An arginine stands out on one helix of this target: a long, positively charged side chain beside a patch of small, greasy residues. Any binder that settles here has to satisfy that charge and cover the grease at the same time. The target is the release factor glutamine methyltransferase from Brevibacterium, an enzyme that methylates a glutamine in the proteins that end translation. The binder is a nanobody, a single antibody domain that reaches its target mainly through three loops, CDR1, CDR2 and CDR3. Both the structures and the gains and losses in binding described here are a computer model's predictions; nothing has been measured.

Target sequence: MPKLDELVARRVAGEPLEQIVGWVDVAGLRLSVRPGVFVPRQRTALLAAHAVAVTRRMLDPQGNGARTTACSNSDADRPVVLEAFSGVGPVASVVASLVPGVEIHVGDAQAEAVRCAVENVERCIQSGDSAHAGESTQAGGSEQANESGTTVSGHVLDCLHGLPHTLRHSVSVIAAVPPYVPETAADFLPHEALDFEPSSALFGGSDGLDLIRRLITESLDWLAPDGLLLIELGRGQVAGAAGFAAEQGLEARSHLGEGDQTVVLELRRRN
Starting nanobody: DVQLQASGGGSVQAGGSLRLSCVASQNLSSFNIMGWYRQVPGSQRERVALIFYDVPVFAGSVEGRFTISRDNAKNSIYLQMNNLKPEDSAVYYCRAYRGEDYWGQGTQVTVSS

Folding the sequences together gives this model.
Amino acid sequence: MPKLDELVARRVAGEPLEQIVGWVDVAGLRLSVRPGVFVPRQRTALLAAHAVAVTRRMLDPQGNGARTTACSNSDADRPVVLEAFSGVGPVASVVASLVPGVEIHVGDAQAEAVRCAVENVERCIQSGDSAHAGESTQAGGSEQANESGTTVSGHVLDCLHGLPHTLRHSVSVIAAVPPYVPETAADFLPHEALDFEPSSALFGGSDGLDLIRRLITESLDWLAPDGLLLIELGRGQVAGAAGFAAEQGLEARSHLGEGDQTVVLELRRRN
Amino acid sequence: DVQLQASGGGSVQAGGSLRLSCVASQNLSSFNIMGWYRQVPGSQRERVALIFYDVPVFAGSVEGRFTISRDNAKNSIYLQMNNLKPEDSAVYYCRAYRGEDYWGQGTQVTVSS
Repeated sequence: MPKLDELVARRVAGEPLEQIVGWVDVAGLRLSVRPGVFVPRQRTALLAAHAVAVTRRMLDPQGNGARTTACSNSDADRPVVLEAFSGVGPVASVVASLVPGVEIHVGDAQAEAVRCAVENVERCIQSGDSAHAGESTQAGGSEQANESGTTVSGHVLDCLHGLPHTLRHSVSVIAAVPPYVPETAADFLPHEALDFEPSSALFGGSDGLDLIRRLITESLDWLAPDGLLLIELGRGQVAGAAGFAAEQGLEARSHLGEGDQTVVLELRRRN
Repeated sequence: DVQLQASGGGSVQAGGSLRLSCVASQNLSSFNIMGWYRQVPGSQRERVALIFYDVPVFAGSVEGRFTISRDNAKNSIYLQMNNLKPEDSAVYYCRAYRGEDYWGQGTQVTVSS
């Protein structure tokens, strides 16, 4: 009874339900969420789907399916996937659940978010092909952690600053939902986001592109030669981001979400 | 309310093929995740194959042997199972997800050696 009254008071005060109950459902996965950590939005499932698609193509470029990628001649051929601005790691968790044999990295400015993301990804690795992947369980070492060949490492980052130097020019896929809400749009955000989520997780400067531009610039130091940068952003921001990326030597491809407000921008080096 | 009707199970010798069908009572184009799970008595349901936002993904044990497809005009998803093995014996359930899960009744697949 005291616990229920306390939870009701938090919800009446406007705290997001997901922070109160401690989890969110993203694409059928139950991900842990801690108070004060950004609650992933359902639209980020589009970014996760594209991250899965490109990572699978790197494991099986001809679409054969005849061999497991664990039998390749080189560990350097194993995809390295980074979710930057990870929050609780929704993209990394979906990749871990659906794609075997991937070296996963999650990075966020908040240490608590990084810890949460690592736990979520570890849970998805343990659960593998289970219908209830991400079910709330005790965190712990998995006796099965290496059966898929997937690993996870967490990093406290300032954008991409703080990644280990061994990852330079080695990251196959960078996926991110940087803060992209323009500060001028603050009045359109729900009360719960403004009051209970960090403003650094919401706002990306006056036009919403400050952190997107920074991410594009910094990614050039980390992407492998054939690596891809995948960014979720708003439809009105695509031209600005793609134009900036072109100045950095990247070509862009857009993937539209349902209802056309959310876009996944795919960036790769021009050859 | 969404109803899923799975069919096409049966008995087959190892090396054989089966095609499972799942018909939805509503338009499948509105579902972002759909596919097939299977369950052996005493175990949890496990993923076999999904179409995840138009990306097919497979369990490692069936990769290269099974294919999955969707026909939106017939509100149906299909699992083509080739080169079947005794360990593929299970009840196969179709799943559709649109903010919540919908499950079919299941269809038995039995592969004899």

Numbering simply runs along each chain. The arginine is the target's R56. In the modelled starting complex, the binder's CDR2 lies over it: V57 packs against it, P56 gives it a backbone hydrogen bond, and the framework residue E63 forms a salt bridge with it. Nearby, the binder's F52, Y53 and V55 cover the target's A45, A49, A53, V94 and L98. In CDR3, Y97 reaches the target's D25, A27 and G28. The binder's framework holds the other edge, where R47 pairs with the target's D129 and Q44 bonds to S130. Each variant below is compared with the parent, meaning the best design so far.

The first variant carries three changes, V55Y, R95S and Y97R. In the parent, V55 in CDR2 packs on the target's A53, while in CDR3 R95 grazes G28 and Y97 hydrogen-bonds to D25 and packs on A27 and G28. Introduce V55Y, R95S and Y97R and what you get is a large predicted decline in binding, so the parent stays. The model finds no pose it trusts, so there are no new contacts to read. One likely factor is that arginine, though its charge could suit D25, gives up tyrosine's aromatic ring.

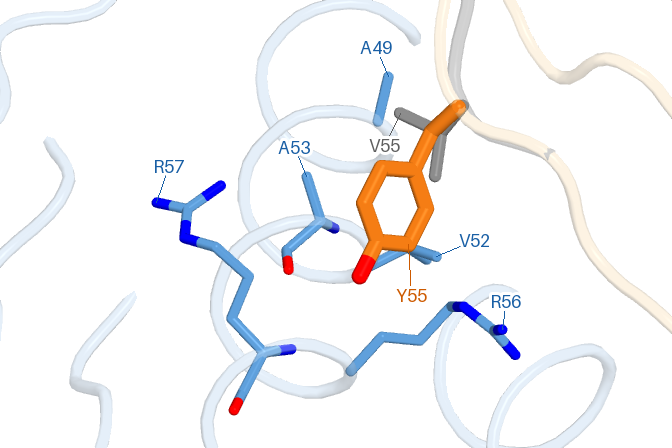
Close-up of V55Y laid onto the parent's pose, with the old side chain gray, the new one orange, and the target's A49, V52, A53, R56 and R57 blue. Only one of the repeated predictions is pictured each time, with dashes for its possible hydrogen bonds; the discussion ignores those that don't recur across predictions.

Next come A59L and R95A. A59, at the end of CDR2, only grazes the target's D129, and R95 only grazes G28. The A59L, R95A variant looks, by prediction, like a far worse binder than the running best, and the parent is kept. No reliable placement emerges. Perhaps a bulky, greasy leucine sits poorly beside the charged D129, but the two changes cannot be separated.

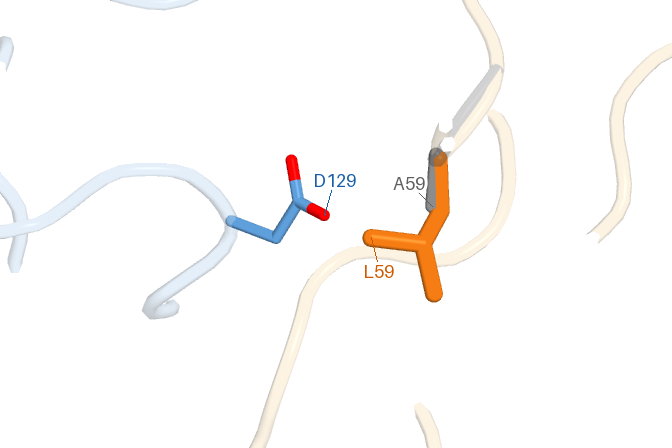
Close-up of A59L laid onto the parent's pose, with the target's D129 drawn.

The next variant pairs I33L with Y97R. I33, in CDR1, packs on the target's A27; Y97 makes the contacts with D25, A27 and G28 already described. So, the I33L, Y97R variant versus the running best: the variant is predicted to bind much weaker, and the parent does not change. Again the model cannot settle on a complex. Isoleucine and leucine are close in size and greasiness, so the loss of the tyrosine is the likelier culprit, though this variant alone cannot prove it.

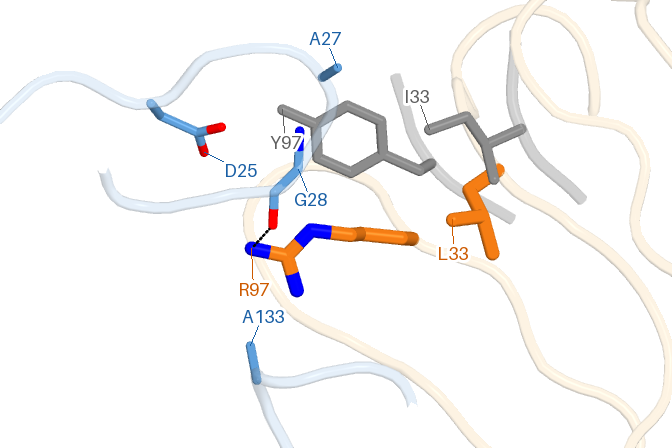
Close-up of Y97R and I33L, with the target's D25, A27, G28 and A133 drawn.

Now F52K and V55T, both in CDR2. F52 lies across the target's A27, A49, V94 and L98, and V55 packs on A53. The expected consequence of F52K and V55T: severely weakened binding. The parent remains, and the variant has no dependable pose. The plausible reason is polarity, since lysine brings a charge into a greasy patch that offers it no partner.

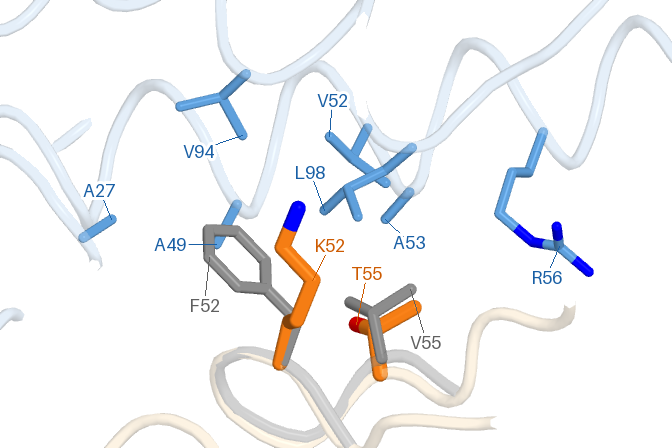
Close-up of F52K and V55T laid onto the parent's pose, with the target's A27, A49, V52, A53, R56, V94 and L98 drawn.

Two histidines come in together next, V57H and Y97H. V57 packs on the target's R56 and L98; Y97 bonds to D25 and packs on A27 and G28. V57H with Y97H in the binder, when compared with the running best, produces roughly equivalent predicted binding, so the parent is retained. H57 keeps both of V57's contacts and adds a hydrogen bond to R56, while H97 keeps D25 and G28 but lets go of A27. Elsewhere, the binder's R47 and R95 gain hydrogen bonds to S97 and G28, but R47 leaves L98, V55 leaves A53 and E63 loses its salt bridge with R56. Gains and losses probably offset each other.

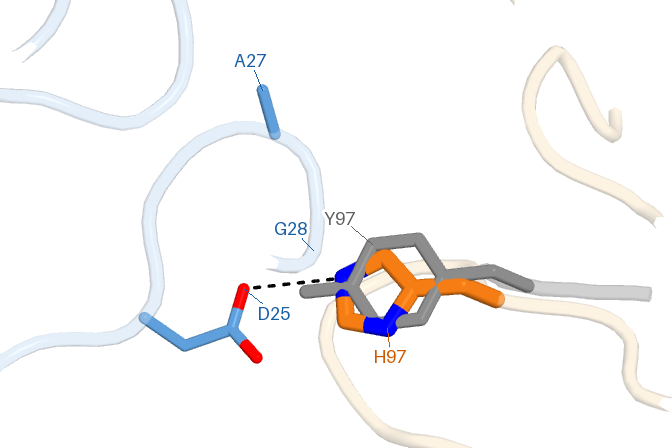
Close-up of Y97H, with the target's D25, A27 and G28 drawn.

The next variant combines L50F, F58Y and Y97N. L50 and F58, both in CDR2, lightly touch the target's L98 and R56 respectively; Y97 is the substantial contact of the three. Introduce L50F, F58Y and Y97N and what you get is a steep predicted decline in binding, which leaves the parent in place. The model offers no convincing complex. Asparagine is polar but small and has no ring, so it probably covers A27 and G28 poorly.

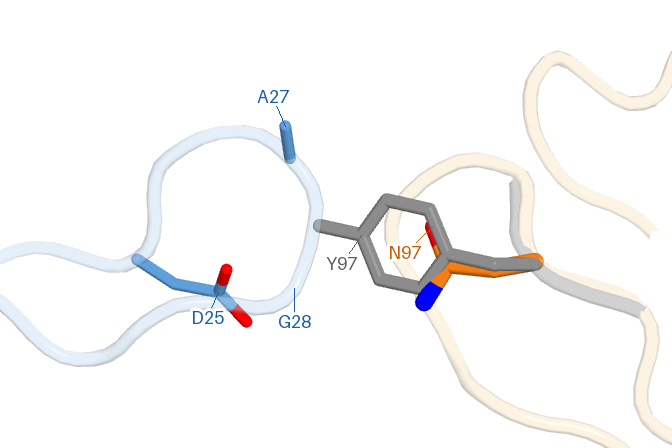
Close-up of Y97N laid onto the parent's pose, with the target's D25, A27 and G28 drawn.

V57S and Y97H make a useful comparison, because Y97H has already been seen beside V57H. The residues replaced are again V57, on the target's R56 and L98, and Y97, on D25, A27 and G28. The V57S, Y97H variant looks like a far worse binder than the running best, according to the model, and is not carried forward. Its pose is not trustworthy. With H97 shared, the gap between this variant and the earlier one comes down to serine against histidine at 57. Serine is probably too small to cover what histidine covers.

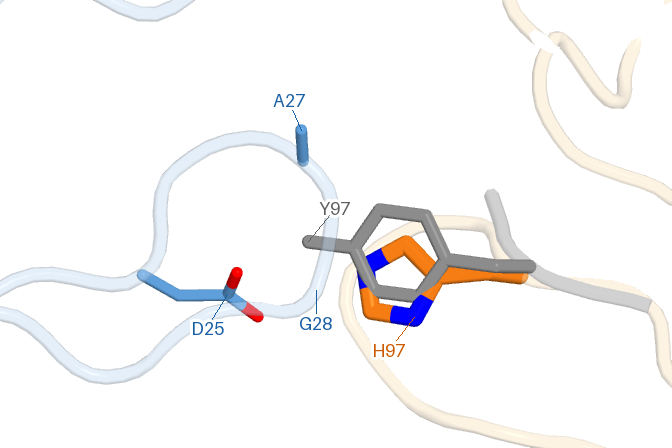
Close-up of Y97H, with the target's D25, A27 and G28 drawn.

Now V57H is paired with E100R. V57 packs on R56 and L98 as before, while E100, in CDR3, has no steady contact with the target. So, the V57H, E100R variant versus the running best: the variant is predicted to bind much tighter, and it becomes the new parent. H57 packs on the target's R56 and L98 and hydrogen-bonds to R56. R100 still touches nothing steadily, and the shifts elsewhere match those seen with V57H and Y97H. The contacts therefore don't explain the size of the gain. Swapping a negative charge for a positive one may help at a distance, since the target has several acidic residues nearby.

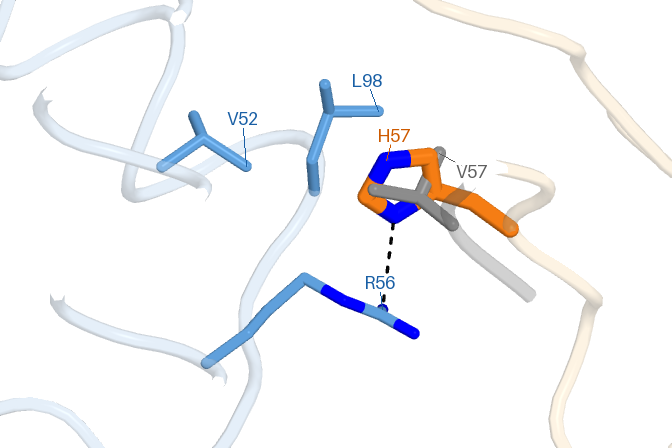
Close-up of V57H, with the target's V52, R56 and L98 drawn.

On this new parent, try Y97H with G99D, both in CDR3. Y97 now packs on the target's A27 and G28, and G99 just brushes D25. The expected consequence of Y97H and G99D: plainly weakened binding, so the parent stands. H97 does bond to D25 and keeps G28, but it loses A27. D99 still only brushes D25, and placing one negative charge near another is a likely cost.

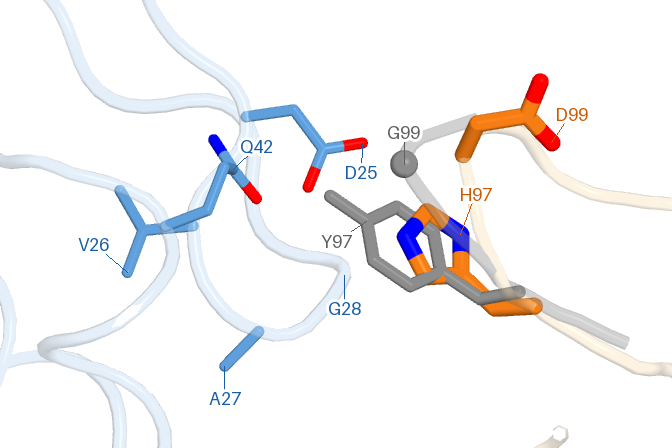
Close-up of Y97H and G99D, with the target's D25, V26, A27, G28 and Q42 drawn.

I33L, F58Y and D101S arrive together. I33 packs on the target's A27, F58 has no steady contact, and D101, late in CDR3, grazes H132. I33L, F58Y and D101S in the binder, when compared with the running best, produce about equivalent predicted binding, and the parent is kept. L33 touches A27 and G28 only lightly, and neither Y58 nor S101 holds a steady contact. Meanwhile the binder's F52 picks up A45 and R95 packs on G28. These are mild swaps at lightly used positions, which fits the flat result.

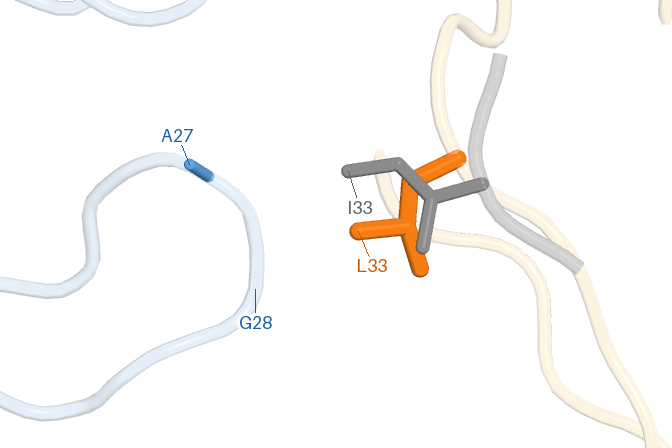
Close-up of I33L, with the target's A27 and G28 drawn.

F52L comes next, alongside F58Y. F52 packs on the target's A49, V94 and L98; F58 touches nothing steadily. Introduce F52L and F58Y and what you get is a large predicted decline in binding, and the parent holds. No credible pose results. F58Y has just been tolerated in other company, so suspicion falls on F52L: leucine is greasy but smaller than phenylalanine, and may leave part of the patch uncovered in this parent.

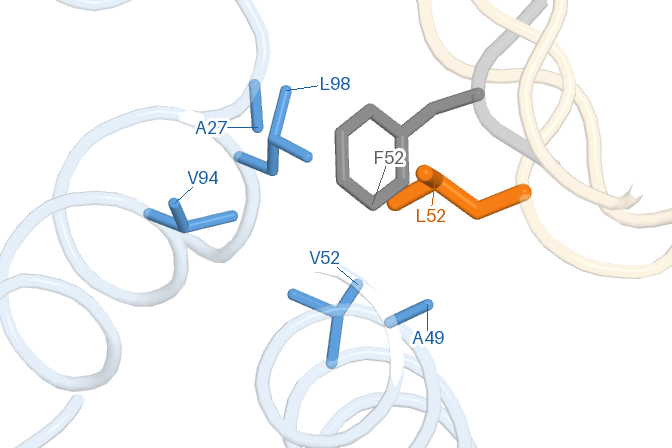
Close-up of F52L, with the target's A27, A49, V52, V94 and L98 drawn.

F52L also appears with G99D. The phenylalanine's contacts are the same three, and G99 again grazes the target's D25. The F52L, G99D variant looks like a much worse binder than the running best in the model's estimate, so nothing is carried forward. The complex is again unresolved. Lost aromatic surface and an added negative charge near D25 could both contribute, and this pairing cannot divide the blame.

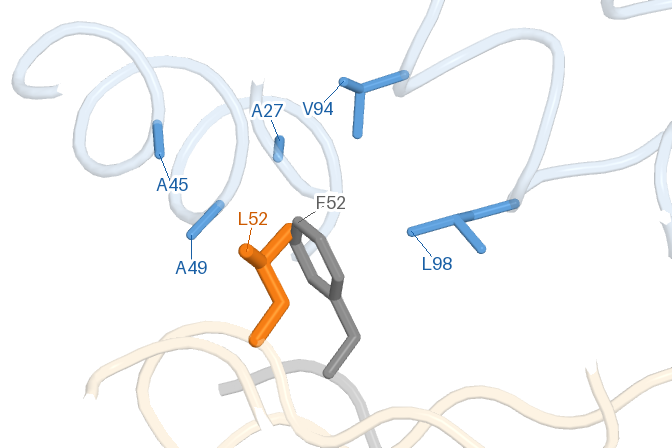
Close-up of F52L, with the target's A27, A45, A49, V94 and L98 drawn.

H57K and F58Y turn attention back to the target's arginine. H57 hydrogen-bonds to R56 and packs on it and on L98, while F58 has no steady contact. So, the H57K, F58Y variant versus the running best: the variant is predicted to bind far weaker, and the parent remains. The model cannot place it with confidence. Lysine's positive charge probably repels that of R56.

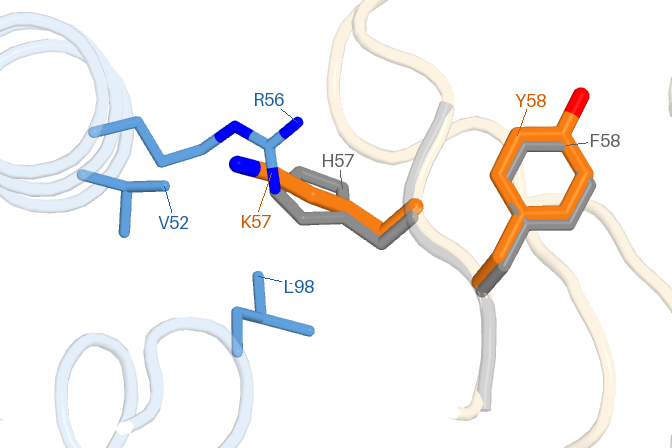
Close-up of H57K and F58Y laid onto the parent's pose, with the target's V52, R56 and L98 drawn.

Three changes come next: I33L, F52L and H57F. I33 packs on the target's A27, F52 on A49, V94 and L98, and H57 on R56 and L98 with its hydrogen bond to R56. The expected consequence of I33L, F52L and H57F: drastically weakened binding. The parent is unchanged, and no firm pose appears. Phenylalanine is aromatic like histidine, but its side chain cannot hydrogen-bond to R56, which may be part of the trouble.

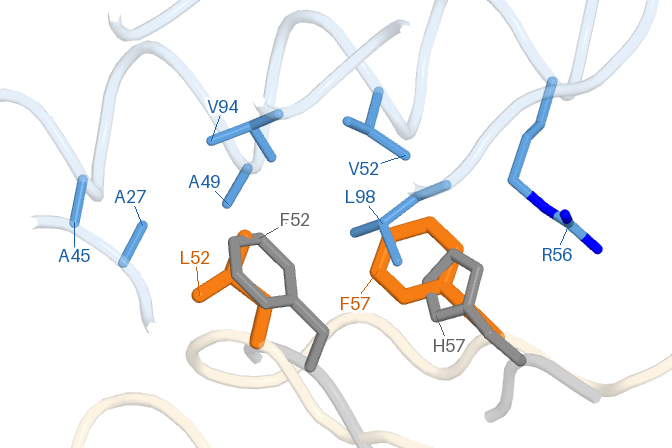
Close-up of F52L and H57F, with the target's A27, A45, A49, V52, R56, V94 and L98 drawn.

P56I now joins Y97H and G99D. P56, in CDR2, grazes the target's R56; Y97 packs on A27 and G28; G99 brushes D25. P56I, Y97H and G99D in the binder, when compared with the running best, produce tighter predicted binding, and this variant becomes the parent. I56 makes a backbone hydrogen bond to R56. H97 packs on D25 and G28, and D99 lightly touches D25 and Q42. The binder's L50, F52 and V55 gain L98, A48 and V52, although H57 no longer packs on R56. Y97H and G99D without P56I were predicted to be worse on the same parent, so P56I makes the difference here, perhaps through that firmer hold on R56.

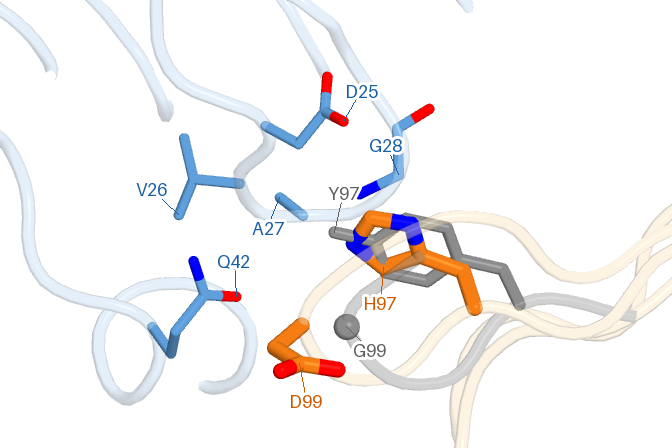
Close-up of Y97H and G99D, with the target's D25, V26, A27, G28 and Q42 drawn.

On this parent, I33L and F52L return as a pair. I33 packs on the target's A27 and G28, and F52 on A27, A48, A49, V94 and L98. Introduce I33L and F52L and what you get is a predicted improvement in binding, and the pair is carried forward. L33 touches A27 and G28 lightly, and L52 keeps only A27 and A49. The binder's V55 gains A49 and H97 hydrogen-bonds to Q42, while R45, R47 and L50 lose contacts with A131, G128 and L98. The contacts don't clearly account for the gain; smaller side chains may simply let their neighbors settle better.

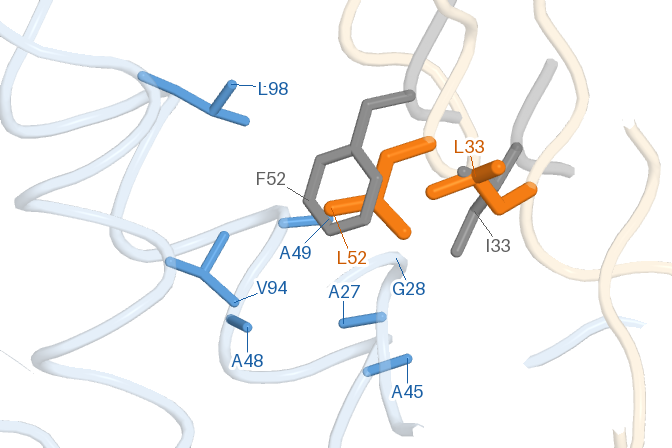
Close-up of F52L and I33L, with the target's A27, G28, A45, A48, A49, V94 and L98 drawn.

M34V and D101S are the next pair. M34, in CDR1, has no steady contact, and D101 lies close to the target's D25, negative beside negative. The M34V, D101S variant looks like a better binder than the running best, again by prediction, and replaces it as the parent. Neither V34 nor S101 touches the target steadily. Elsewhere, the binder's Y37 and R45 pack on A131, and R45 regains its backbone bond there. Serine is neutral, so relief of the repulsion at D25 is a likely reason, though M34V may also contribute.

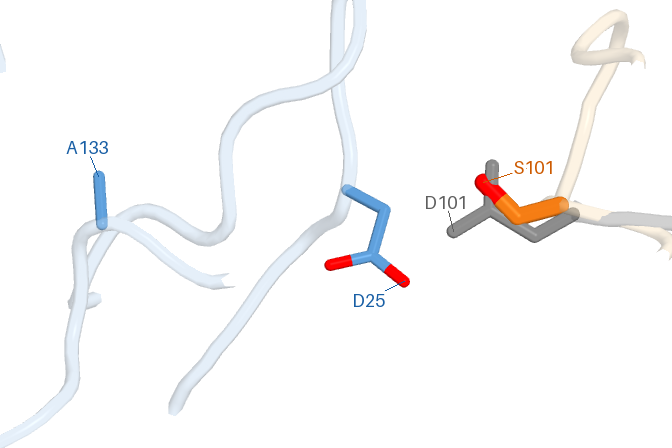
Close-up of D101S, with the target's D25 and A133 drawn.

This variant is the overall best, and it is predicted to bind far better than the starting nanobody. It carries I33L, M34V, F52L, P56I, V57H, Y97H, G99D, E100R and D101S.

Final nanobody: DVQLQASGGGSVQAGGSLRLSCVASQNLSSFNLVGWYRQVPGSQRERVALILYDVIHFAGSVEGRFTISRDNAKNSIYLQMNNLKPEDSAVYYCRAHRDRSYWGQGTQVTVSS

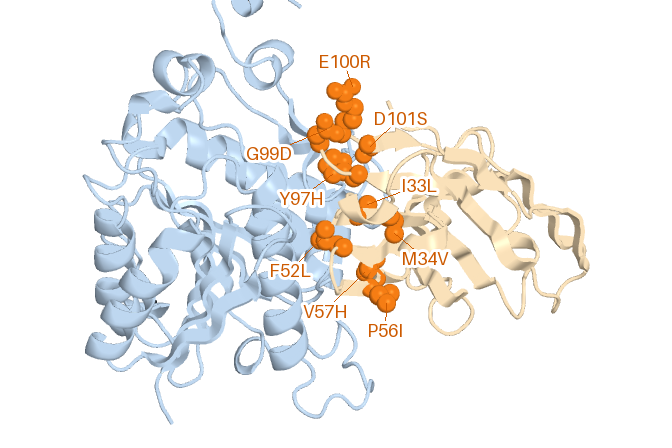
The whole final complex, with the target pale blue, the binder pale orange, and the side chains that differ from the start shown as orange spheres.

So what does this target want from a binder? At its R56, the predictions favor a side chain that can both pack and hydrogen-bond without adding positive charge. Histidine at binder position 57 fits, and serine does clearly worse when H97 is held constant. Lysine and phenylalanine there appear only in failing combinations. Isoleucine at 56 helps beside H97 and D99.

Over the greasy helices, position 52 calls for a greasy side chain, and lysine is best avoided. The choice between phenylalanine and leucine depends on the surroundings: F52L fails in three combinations on an earlier parent, then succeeds with I33L on a later one. Valine at 55 is worth keeping, since tyrosine and threonine appear only in failures, though never alone. Position 33 accepts isoleucine or leucine.

Near the target's D25 and G28, position 97 favors a ring that can also hydrogen-bond, tyrosine or histidine; arginine and asparagine appear only in failing company. R95 is best left alone on similar evidence. Extra negative charge near D25 is a risk: removing D101 accompanies a gain, while D99 is acceptable only in the right setting. Arginine at 100 accompanies a large gain that its contacts do not explain.

Finally, the framework edge was never varied, so its value is inferred from contacts alone. There, R47 pairs with the target's D129, Q44 bonds to S130 and E135, and Y37, R45 and W103 gather around A131. The predictions give no reason to disturb it.